# Changing a minibinder against a flavodoxin-like domain-containing protein

The target is a flavodoxin-like domain-containing protein from Rhodococcus.

Target sequence: MKTLVTAASRHGSTSEIADFLAKSLRESGMDADRRHPDDVLELTEYDTIVLGSAIYMGHWMKDAEEFTKRFSDALRLRQVWLFSSGPIGSGESTTGVPSDIATLMEKTGAVEHKSFAGKLDREGLGFGERVAVRVVHAPEGDFRDWASVRSWAESILGTARTTRHFESEETS

Starting binder: MTEEERRRALFKKRKKEFWPIIRKETKKRGLKLTAELAMELYGIFVSWFNSVMAYEKRERERQ

Predicted starting complex, target first:
């Protein structure tokens, strides 16, 4: 069993969530690759896909959307888990769901979509974002809930083990 | 004043502050503030405003 963890990021926060997910899965004994969507050439060696993106203006990043388009058929044959990150705020709320989530779930056949809180570091922002965060008085900080991310990794792992167990019994 | 009325008033206030700063920054950088760029910048502003409102609501409820 092999897992791909792939994510598109605007400012690095989502990429770090993907890194943490991959590390958590590896620490639990899963064979997990961490790659950017543009660096993935094929899915044939993977049984499970964890695909994430930052949300920008209500949509996933272009690289992540193109990944789903390129691999739609292959993704539907695999166990797929989706996540989004940002904007800052509550990781427990329903915010941070892309406007086209129903289409993304259908195209990928995903088991679940999960939203995680993000990080604000003003030094890494473009001028437009810098003005916006200043004007709205956005609190600077790292709002990511790593316990929630770890719990989700455990859910992915638990599902993969259960599916493998049932498939083994049915084919033997 | 209702929470909805307060939110709307605050949005209007922040929007009024946002555009003069944007015009100054684009001029400083030699950028033309086209309709396309303005739409992008407005989307960024709205997204951050909504995020901060959600964050502040959650923090109030934790108290």
């Amino acid at each position: 069993m092999k897992t791909l963890v792939t994510a598109a990021s605007r400012h690095g926060s989502t990429s770090e969530i993907a890194d943490f997910l991959a590390k958590s899965l590896r620490e639990s004994g899963m064979d997990a690759d961490r790659r950017h969507p543009d660096d993935v050439l094929e899915l044939t060696e993977y049984d499970t896909i964890v695909l994430g993106s930052a949300i920008y203006m209500g949509h996933w990043m272009k690289d992540a959307e193109e990944f789903t388009k390129r691999f739609s058929d292959a993704l539907r044959l695999r166990q797929v888990w989706l996540f989004s990150s940002g904007p800052i705020g509550s990781g427990e709320s329903t915010t941070g769901v892309p406007s086209d989530i129903a289409t993304l779930m259908e195209k990928t056949g995903a088991v679940e979509h999960k939203s995680f809180a993000g990080k604000l570091d003003r030094e890494g922002l473009g001028f437009g974002e810098r003005v916006a965060v200043r004007v709205v008085h956005a609190p600077e900080g790292d709002f990511r809930d790593w316990a929630s991310v770890r719990s989700w990794a455990e859910s992915i792992l638990g599902t993969a083990r259960t599916t493998r167990h049932f498939e083994s019994e049915e084919t033997s | 004043m209702t929470e909805e009325e307060r939110r709307r008033a605050l949005f209007k206030k922040r929007k009024k502050e946002f555009w003069p700063i944007i015009r100054k920054e684009t001029k400083k950088r030699g950028l033309k503030l086209t309709a396309e760029l303005a739409m992008e910048l407005y989307g960024i502003f709205v997204s951050w405003f909504n995020s901060v409102m959600a964050y502040e609501k959650r923090e109030r409820e934790r108290q």

Every structure here is predicted, and every binding outcome is computed from those structures rather than measured.

## Ile22 to Phe, Trp48 to Ile

Can you tell me whether giving the binder phenylalanine in place of Ile22 and isoleucine in place of Trp48 damages the interface?

Result: Yes, predicted binding suffers greatly. In the starting design, Ile22 on the first helix touches target Val131, while Trp48 on the second lies against target Ile88, Leu120, Ala132, Val133 and Ala138. The mutant has no reliable placement, perhaps because isoleucine cannot fill the space of the large ring. The starting design remains the template, the best so far and the basis for further changes.

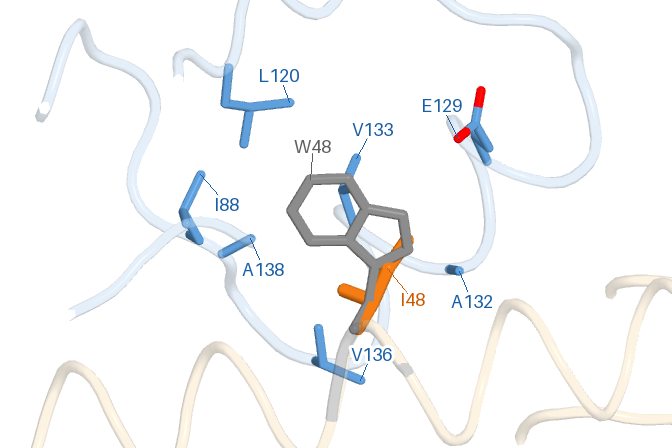
Isoleucine in place of Trp48, overlaid on the template's pose near target Ile88, Leu120 and Val133, with the old side chain gray, the new one orange and target residues blue. Throughout, dashed lines are the polar contacts of just the one model drawn; the discussion ignores those that don't recur across predictions.

## Phe18 to Tyr, Ala35 to Asp, Trp48 to Tyr

Is binding enhanced by tyrosine in place of Phe18, aspartate in place of Ala35 and tyrosine in place of Trp48?

Result: Yes, predicted binding is enhanced. Tyr18 keeps the old ring's contacts with target Val131, Ala132 and Val135 and adds a hydrogen bond to the Gly128 backbone. Tyr48 gives up target Ile88, Leu120 and Ala138, but reaches Pro87 and hydrogen-bonds to Glu129. Position 35 makes no lasting contact either way. The new hydroxyls may explain the gain, though neither is tested alone. All three changes enter the template.

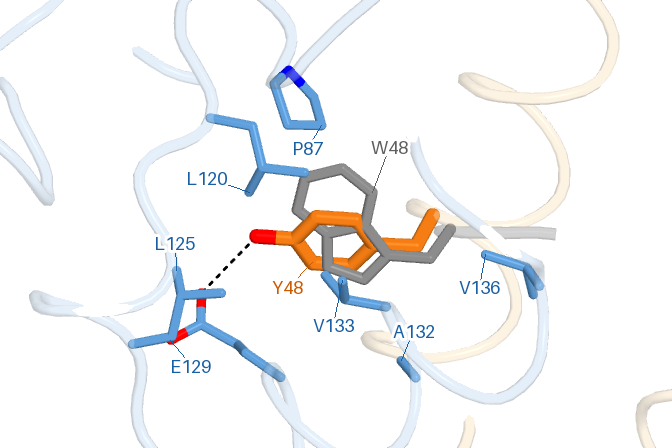
Tyrosine in place of Trp48, with target Pro87, Glu129, Ala132 and Val133.

## Arg14 to Tyr, Tyr18 to Phe, Leu41 to Phe

True or false: tyrosine in place of Arg14, phenylalanine in place of Tyr18 and phenylalanine in place of Leu41 strengthen binding.

Result: False; predicted binding is essentially unchanged. Position 14 extends its reach from target Val135 to Val136 and His137, and position 41 from target Phe127 to Gly128. However, Phe18 loses the hydrogen bond and its contact with target Val135, and binder Ile22 leaves target Phe127. Gains and losses may cancel, and the template stays.

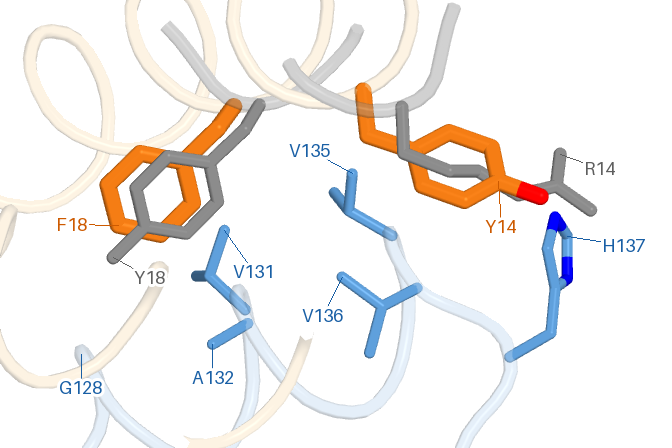
Phenylalanine in place of Tyr18 and tyrosine in place of Arg14, with target Gly128, Val135 and His137.

## Val52 to Trp

Does tryptophan in place of Val52 strengthen or weaken the complex?

Result: It strengthens the modelled complex. Val52, on the second helix, touches target Val136 and Ala138, whereas tryptophan spans Ile88, Ala138, Pro139 and Phe143. The broad ring probably covers nonpolar surface that valine cannot reach. Binder Arg14 and Ser51 also gain hydrogen bonds to target His137 and Gly89 respectively, although binder Tyr55 leaves target Pro139. Trp52 joins the template.

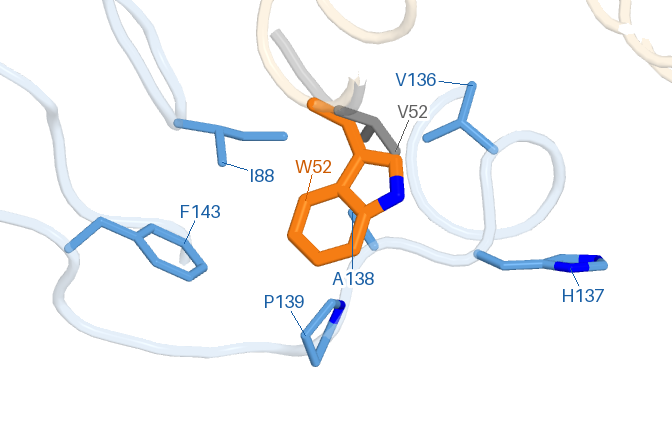
Tryptophan in place of Val52, with target Ile88, Ala138, Pro139 and Phe143.

## Thr26 to Phe, Glu40 to Val, Tyr55 to Asn

Would phenylalanine in place of Thr26, valine in place of Glu40 and asparagine in place of Tyr55 damage the interface?

Result: Yes, binding is expected to suffer severely. In the template, Thr26 meets target Phe127, Glu40 grazes target Met57, and Tyr55 covers target Ile88, Gly89 and Phe143. The mutant cannot be positioned with confidence. Losing the ring at 55 or crowding position 26 could be responsible, and the changes are dropped.

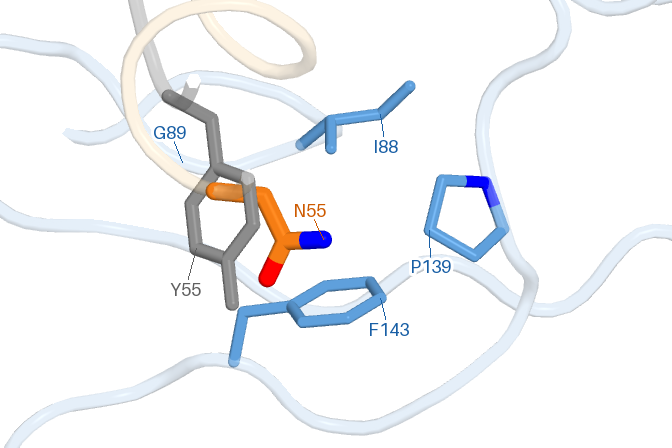
Asparagine in place of Tyr55, with target Ile88, Gly89 and Phe143.

## Tyr18 to His, Phe49 to Ser

Is binding enhanced in the mutant with histidine in place of Tyr18 and serine in place of Phe49?

Result: No, predicted binding is sharply diminished. Between them, the template's two rings cover target Val131, Ala132, Val135 and Val136, a nonpolar stretch of helix. Smaller, more polar side chains presumably suit it poorly, and no dependable bound arrangement emerges. The template is kept.

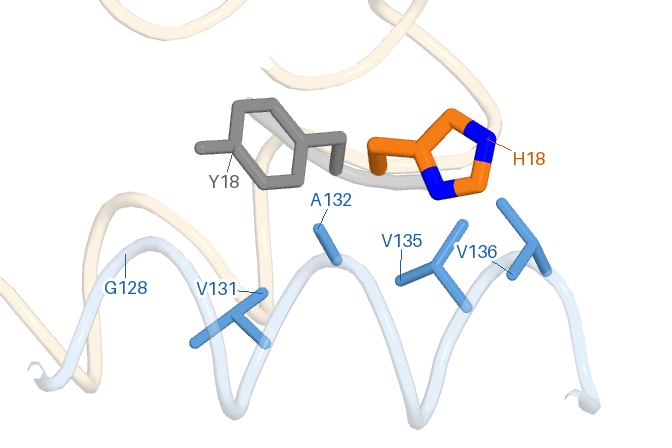
Histidine in place of Tyr18, overlaid on the template's pose near target Gly128, Val131 and Val135.

## Tyr18 to Gln

True or false: glutamine in place of Tyr18 strengthens binding.

Result: False; computed binding gets much weaker. This change alone leaves the binder's placement uncertain, so Tyr18 stays. Glutamine can form hydrogen bonds but has no ring to lay against target Val131 and Ala132. Since phenylalanine is tolerated in an earlier mutant, a largely nonpolar ring seems more important than the bond to target Gly128.

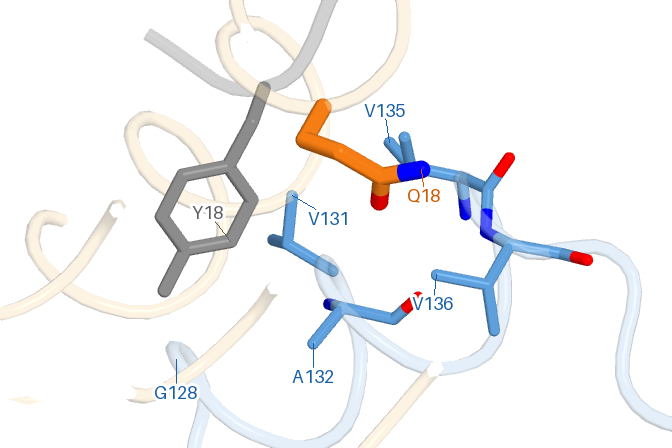
Glutamine in place of Tyr18, overlaid on the template's pose near target Val131, Ala132 and Val135.

## Tyr48 to Val, Asn50 to Leu, Ser51 to Ala

Do valine in place of Tyr48, leucine in place of Asn50 and alanine in place of Ser51 strengthen or weaken the complex?

Result: They greatly weaken it in the prediction. In the template, Tyr48 hydrogen-bonds to target Glu129, Asn50 touches target Thr95, and Ser51 bonds to the backbone of target Ile88 and Gly89. Removing a ring and two hydroxyls plausibly explains why no convincing complex forms, though their shares cannot be separated. Nothing carries forward.

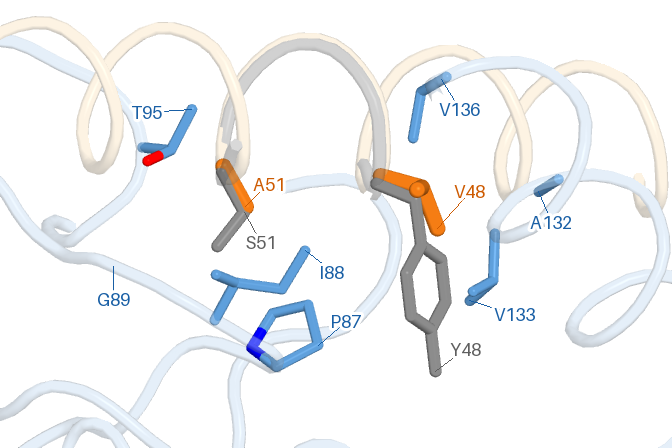
Valine in place of Tyr48 and alanine in place of Ser51, overlaid on the template's pose near target Pro87, Ile88 and Gly89.

## Ile21 to Phe, Trp52 to Met

Can you tell me whether phenylalanine in place of Ile21 and methionine in place of Trp52 damage the interface?

Result: Yes, predicted binding suffers heavily. The template's Ile21 rests on target Val131, and its Trp52 spreads from target Ile88 to Phe143. Flexible methionine may be a poor substitute for that flat ring, or Phe21 may be too bulky. The mutant gives no trustworthy structure to settle this and is set aside.

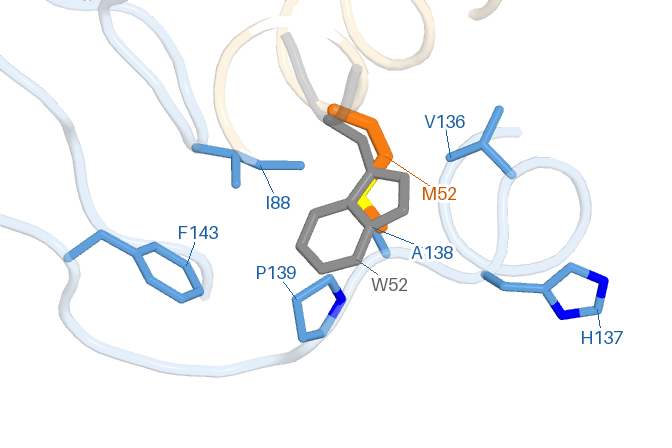
Methionine in place of Trp52, with target Ile88, Pro139 and Phe143.

## Gly43 to Ile, Ser51 to Ala

Is binding enhanced by isoleucine in place of Gly43 and alanine in place of Ser51?

Result: No, modelled binding is greatly diminished. Gly43 only brushes target Met57, but may leave little room for a branched side chain. Alanine lacks the hydroxyl that Ser51 offers the target backbone at Ile88 and Gly89. Either change could account for the mutant's uncertain placement, and neither is kept.

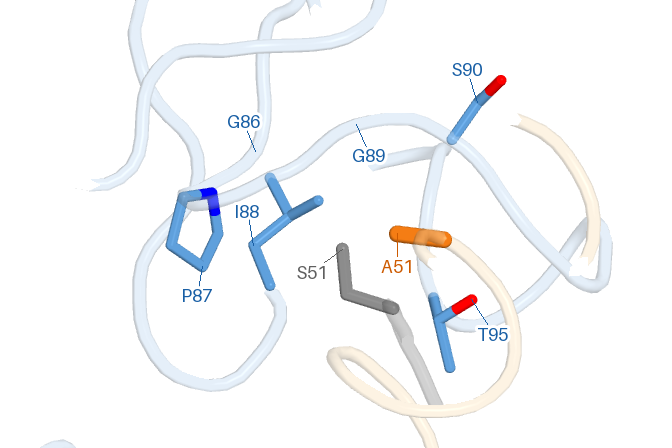
Alanine in place of Ser51, with target Pro87, Ile88 and Gly89.

## Glu25 to Lys, Tyr55 to Leu

True or false: lysine in place of Glu25 and leucine in place of Tyr55 strengthen binding.

Result: False; predicted binding gets far weaker. Lysine reverses the charge of a residue lying against target Phe127, and leucine removes the ring beside target Ile88 and Phe143. No clear binding mode remains. Both mutants lacking Tyr55 fare badly, suggesting that its ring matters, though each carries other changes. The template stands.

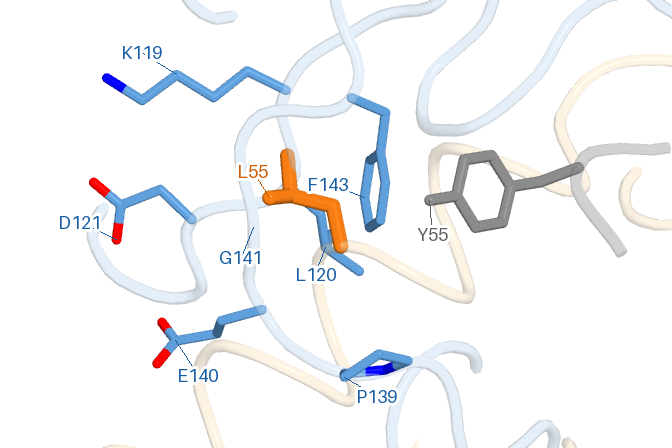
Leucine in place of Tyr55, overlaid on the template's pose near target Leu120, Pro139 and Phe143.

## Ile21 to Glu

Does glutamate in place of Ile21 strengthen or weaken the complex?

Result: It weakens the predicted complex drastically. Ile21 makes a nonpolar contact with target Val131, while the mutant has no well-defined position on the target. The likely cost is taking a charged group out of water and setting it against a valine that cannot compensate. Ile21 stays.

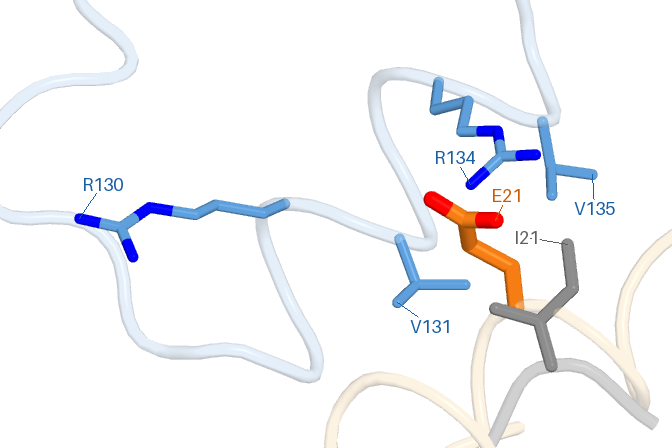
Glutamate in place of Ile21, overlaid on the template's pose near target Val131, Arg134 and Val135.

## Ile44 to Lys, Ser51 to Leu, Arg58 to Ser

Would lysine in place of Ile44, leucine in place of Ser51 and serine in place of Arg58 damage the interface?

Result: Yes, computed binding suffers badly. In the template, Ile44 sits against target Tyr56 and Glu129, Ser51 fits against the target loop at Ile88, and Arg58 just reaches target Ser90. The mutant lacks a credible bound structure, possibly because leucine crowds the loop or lysine buries a charge. The template is unchanged.

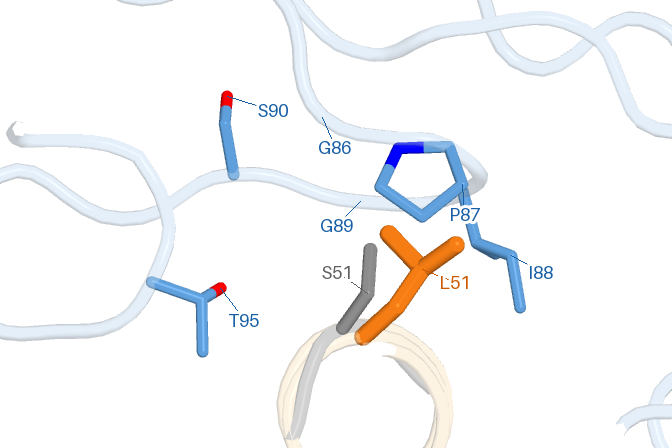
Leucine in place of Ser51, overlaid on the template's pose near target Pro87, Ile88 and Gly89.

## Ser47 to Thr, Phe49 to Leu

Is binding enhanced by threonine in place of Ser47 and leucine in place of Phe49?

Result: Yes, it is predicted to be enhanced. Thr47 keeps serine's hydrogen bond to the backbone of target Met57 and adds contacts with Tyr56 and Pro87, plausibly through its extra methyl group. Leu49 touches target Val136 as phenylalanine does. Elsewhere, binder Glu25 gains a salt bridge to target Arg134, while binder Tyr18 loses its bond to target Gly128. Both changes enter the template, and neither can be credited alone.

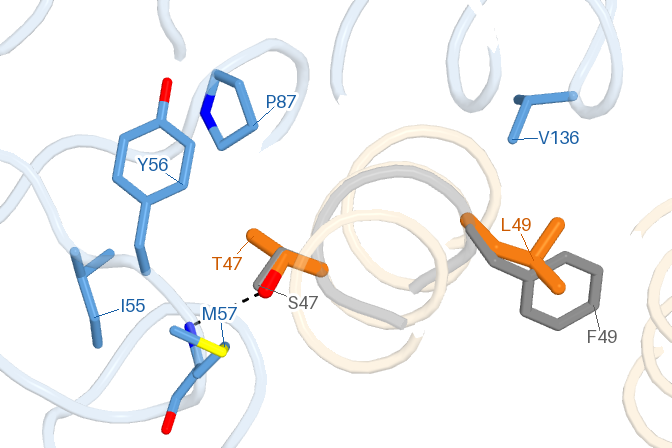
Threonine in place of Ser47 and leucine in place of Phe49, with target Tyr56, Met57, Pro87 and Val136.

## Arg29 to His, Phe45 to Met, Leu49 to Tyr

True or false: histidine in place of Arg29, methionine in place of Phe45 and tyrosine in place of Leu49 strengthen binding.

Result: False; modelled binding gets much weaker. Positions 29 and 49 still touch target Phe127 and Val136 respectively, but Met45 loses the ring's contact with Val136. Binder Arg14 also loses its hydrogen bonds to target Val135 and His137, suggesting that this edge of the interface loosens. The mutant is discarded.

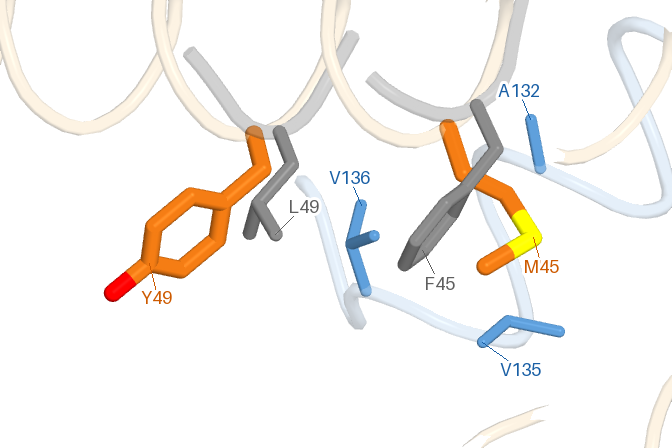
Methionine in place of Phe45 and tyrosine in place of Leu49, with target Ala132, Val135 and Val136.

## Glu25 to Lys, Tyr48 to Phe

Do lysine in place of Glu25 and phenylalanine in place of Tyr48 strengthen or weaken the complex?

Result: They are expected to weaken it severely. Lysine puts a positive charge where Glu25 pairs with target Arg134, and phenylalanine lacks the hydroxyl that bonds to target Glu129. Repulsion, the missing bond or both may explain why the mutant cannot be reliably placed. The template stays.

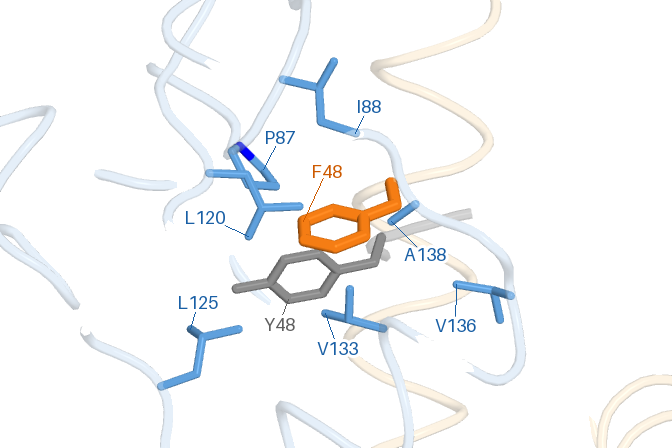
Phenylalanine in place of Tyr48, with target Pro87, Ile88 and Val133.

## Leu41 to Val, Phe45 to Leu, Asn50 to Leu

Can you tell me whether valine in place of Leu41, leucine in place of Phe45 and leucine in place of Asn50 damage the interface?

Result: Yes, predicted binding suffers greatly. Position 41 keeps target Phe127 and adds Gly128 and Val131, and position 50 still meets target Thr95. Yet Leu45 falls short of target Val136, and binder Arg14 again loses its hydrogen bonds. The repeated pattern points to the loss of Phe45 without isolating it. None of the changes is retained.

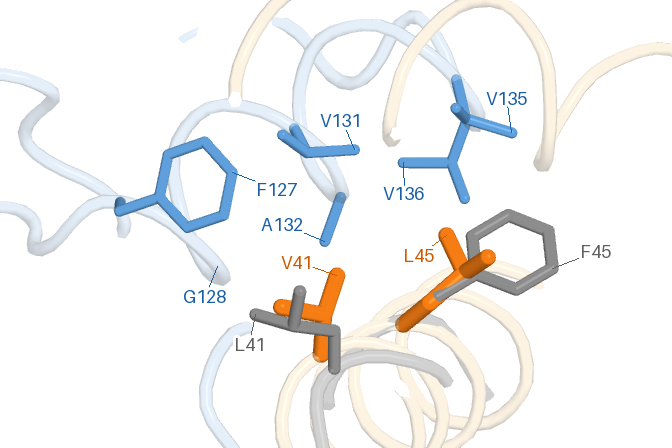
Leucine in place of Phe45 and valine in place of Leu41, with target Phe127, Val131 and Val136.

## Thr26 to Ile

Is binding enhanced by isoleucine in place of Thr26?

Result: No, predicted binding is essentially unaltered. Either side chain rests on target Phe127. Binder Tyr18 regains its bond to target Gly128, while binder Arg14 and Glu25 lose their polar links to target His137 and Arg134. These shifts may offset one another, and the template keeps Thr26.

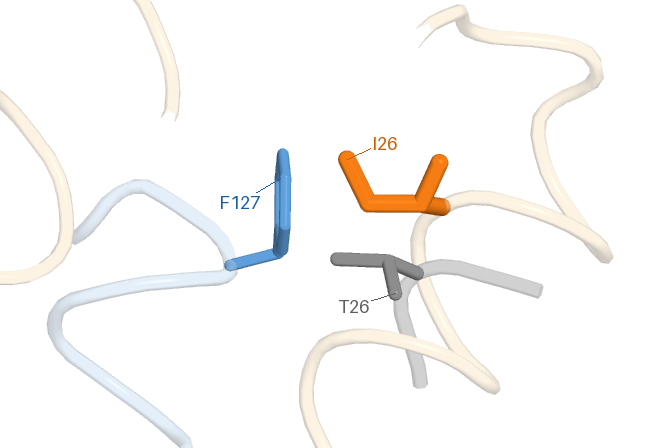
Isoleucine in place of Thr26, with target Phe127.

## What does this target want from a binder?

The best design is the template that emerges from the changes at positions 47 and 49. It differs from the start by Tyr18, Asp35, Thr47, Tyr48, Leu49 and Trp52, and its predicted binding is far better.

Final binder: MTEEERRRALFKKRKKEYWPIIRKETKKRGLKLTDELAMELYGIFVTYLNSWMAYEKRERERQ

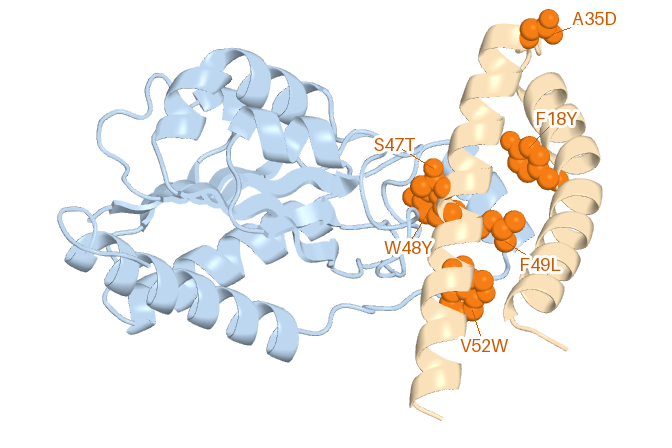
The whole final complex, with the target pale blue, the binder pale orange and side chains that differ from the start as orange spheres.

The predictions favor nonpolar cover for the target helix from Phe127 to Val136. The binder supplies it with tyrosine or phenylalanine at 18, phenylalanine at 45, and aliphatic side chains at 21, 22, 41 and 49. Beside target Ile88 and Phe143, they favor tryptophan at binder position 52 and probably tyrosine at 55.

They also favor hydroxyls that combine close packing with a hydrogen bond: binder Tyr48 to target Glu129, Thr47 to the target's Met57 backbone, and Ser51 to its Ile88 and Gly89 backbone. Binder Glu25, Arg58 and Arg62 form modelled salt bridges with target Arg134, Glu92 and Asp145 respectively, though none is tested alone.

The clearest things to avoid are glutamine at binder position 18 and glutamate at 21, each of which sharply lowers predicted binding by itself. With less certainty, because the changes come in groups, the predictions also disfavor aliphatic replacements for the rings at 45, 48, 52 and 55, lysine at 25, and the loss of serine at 51.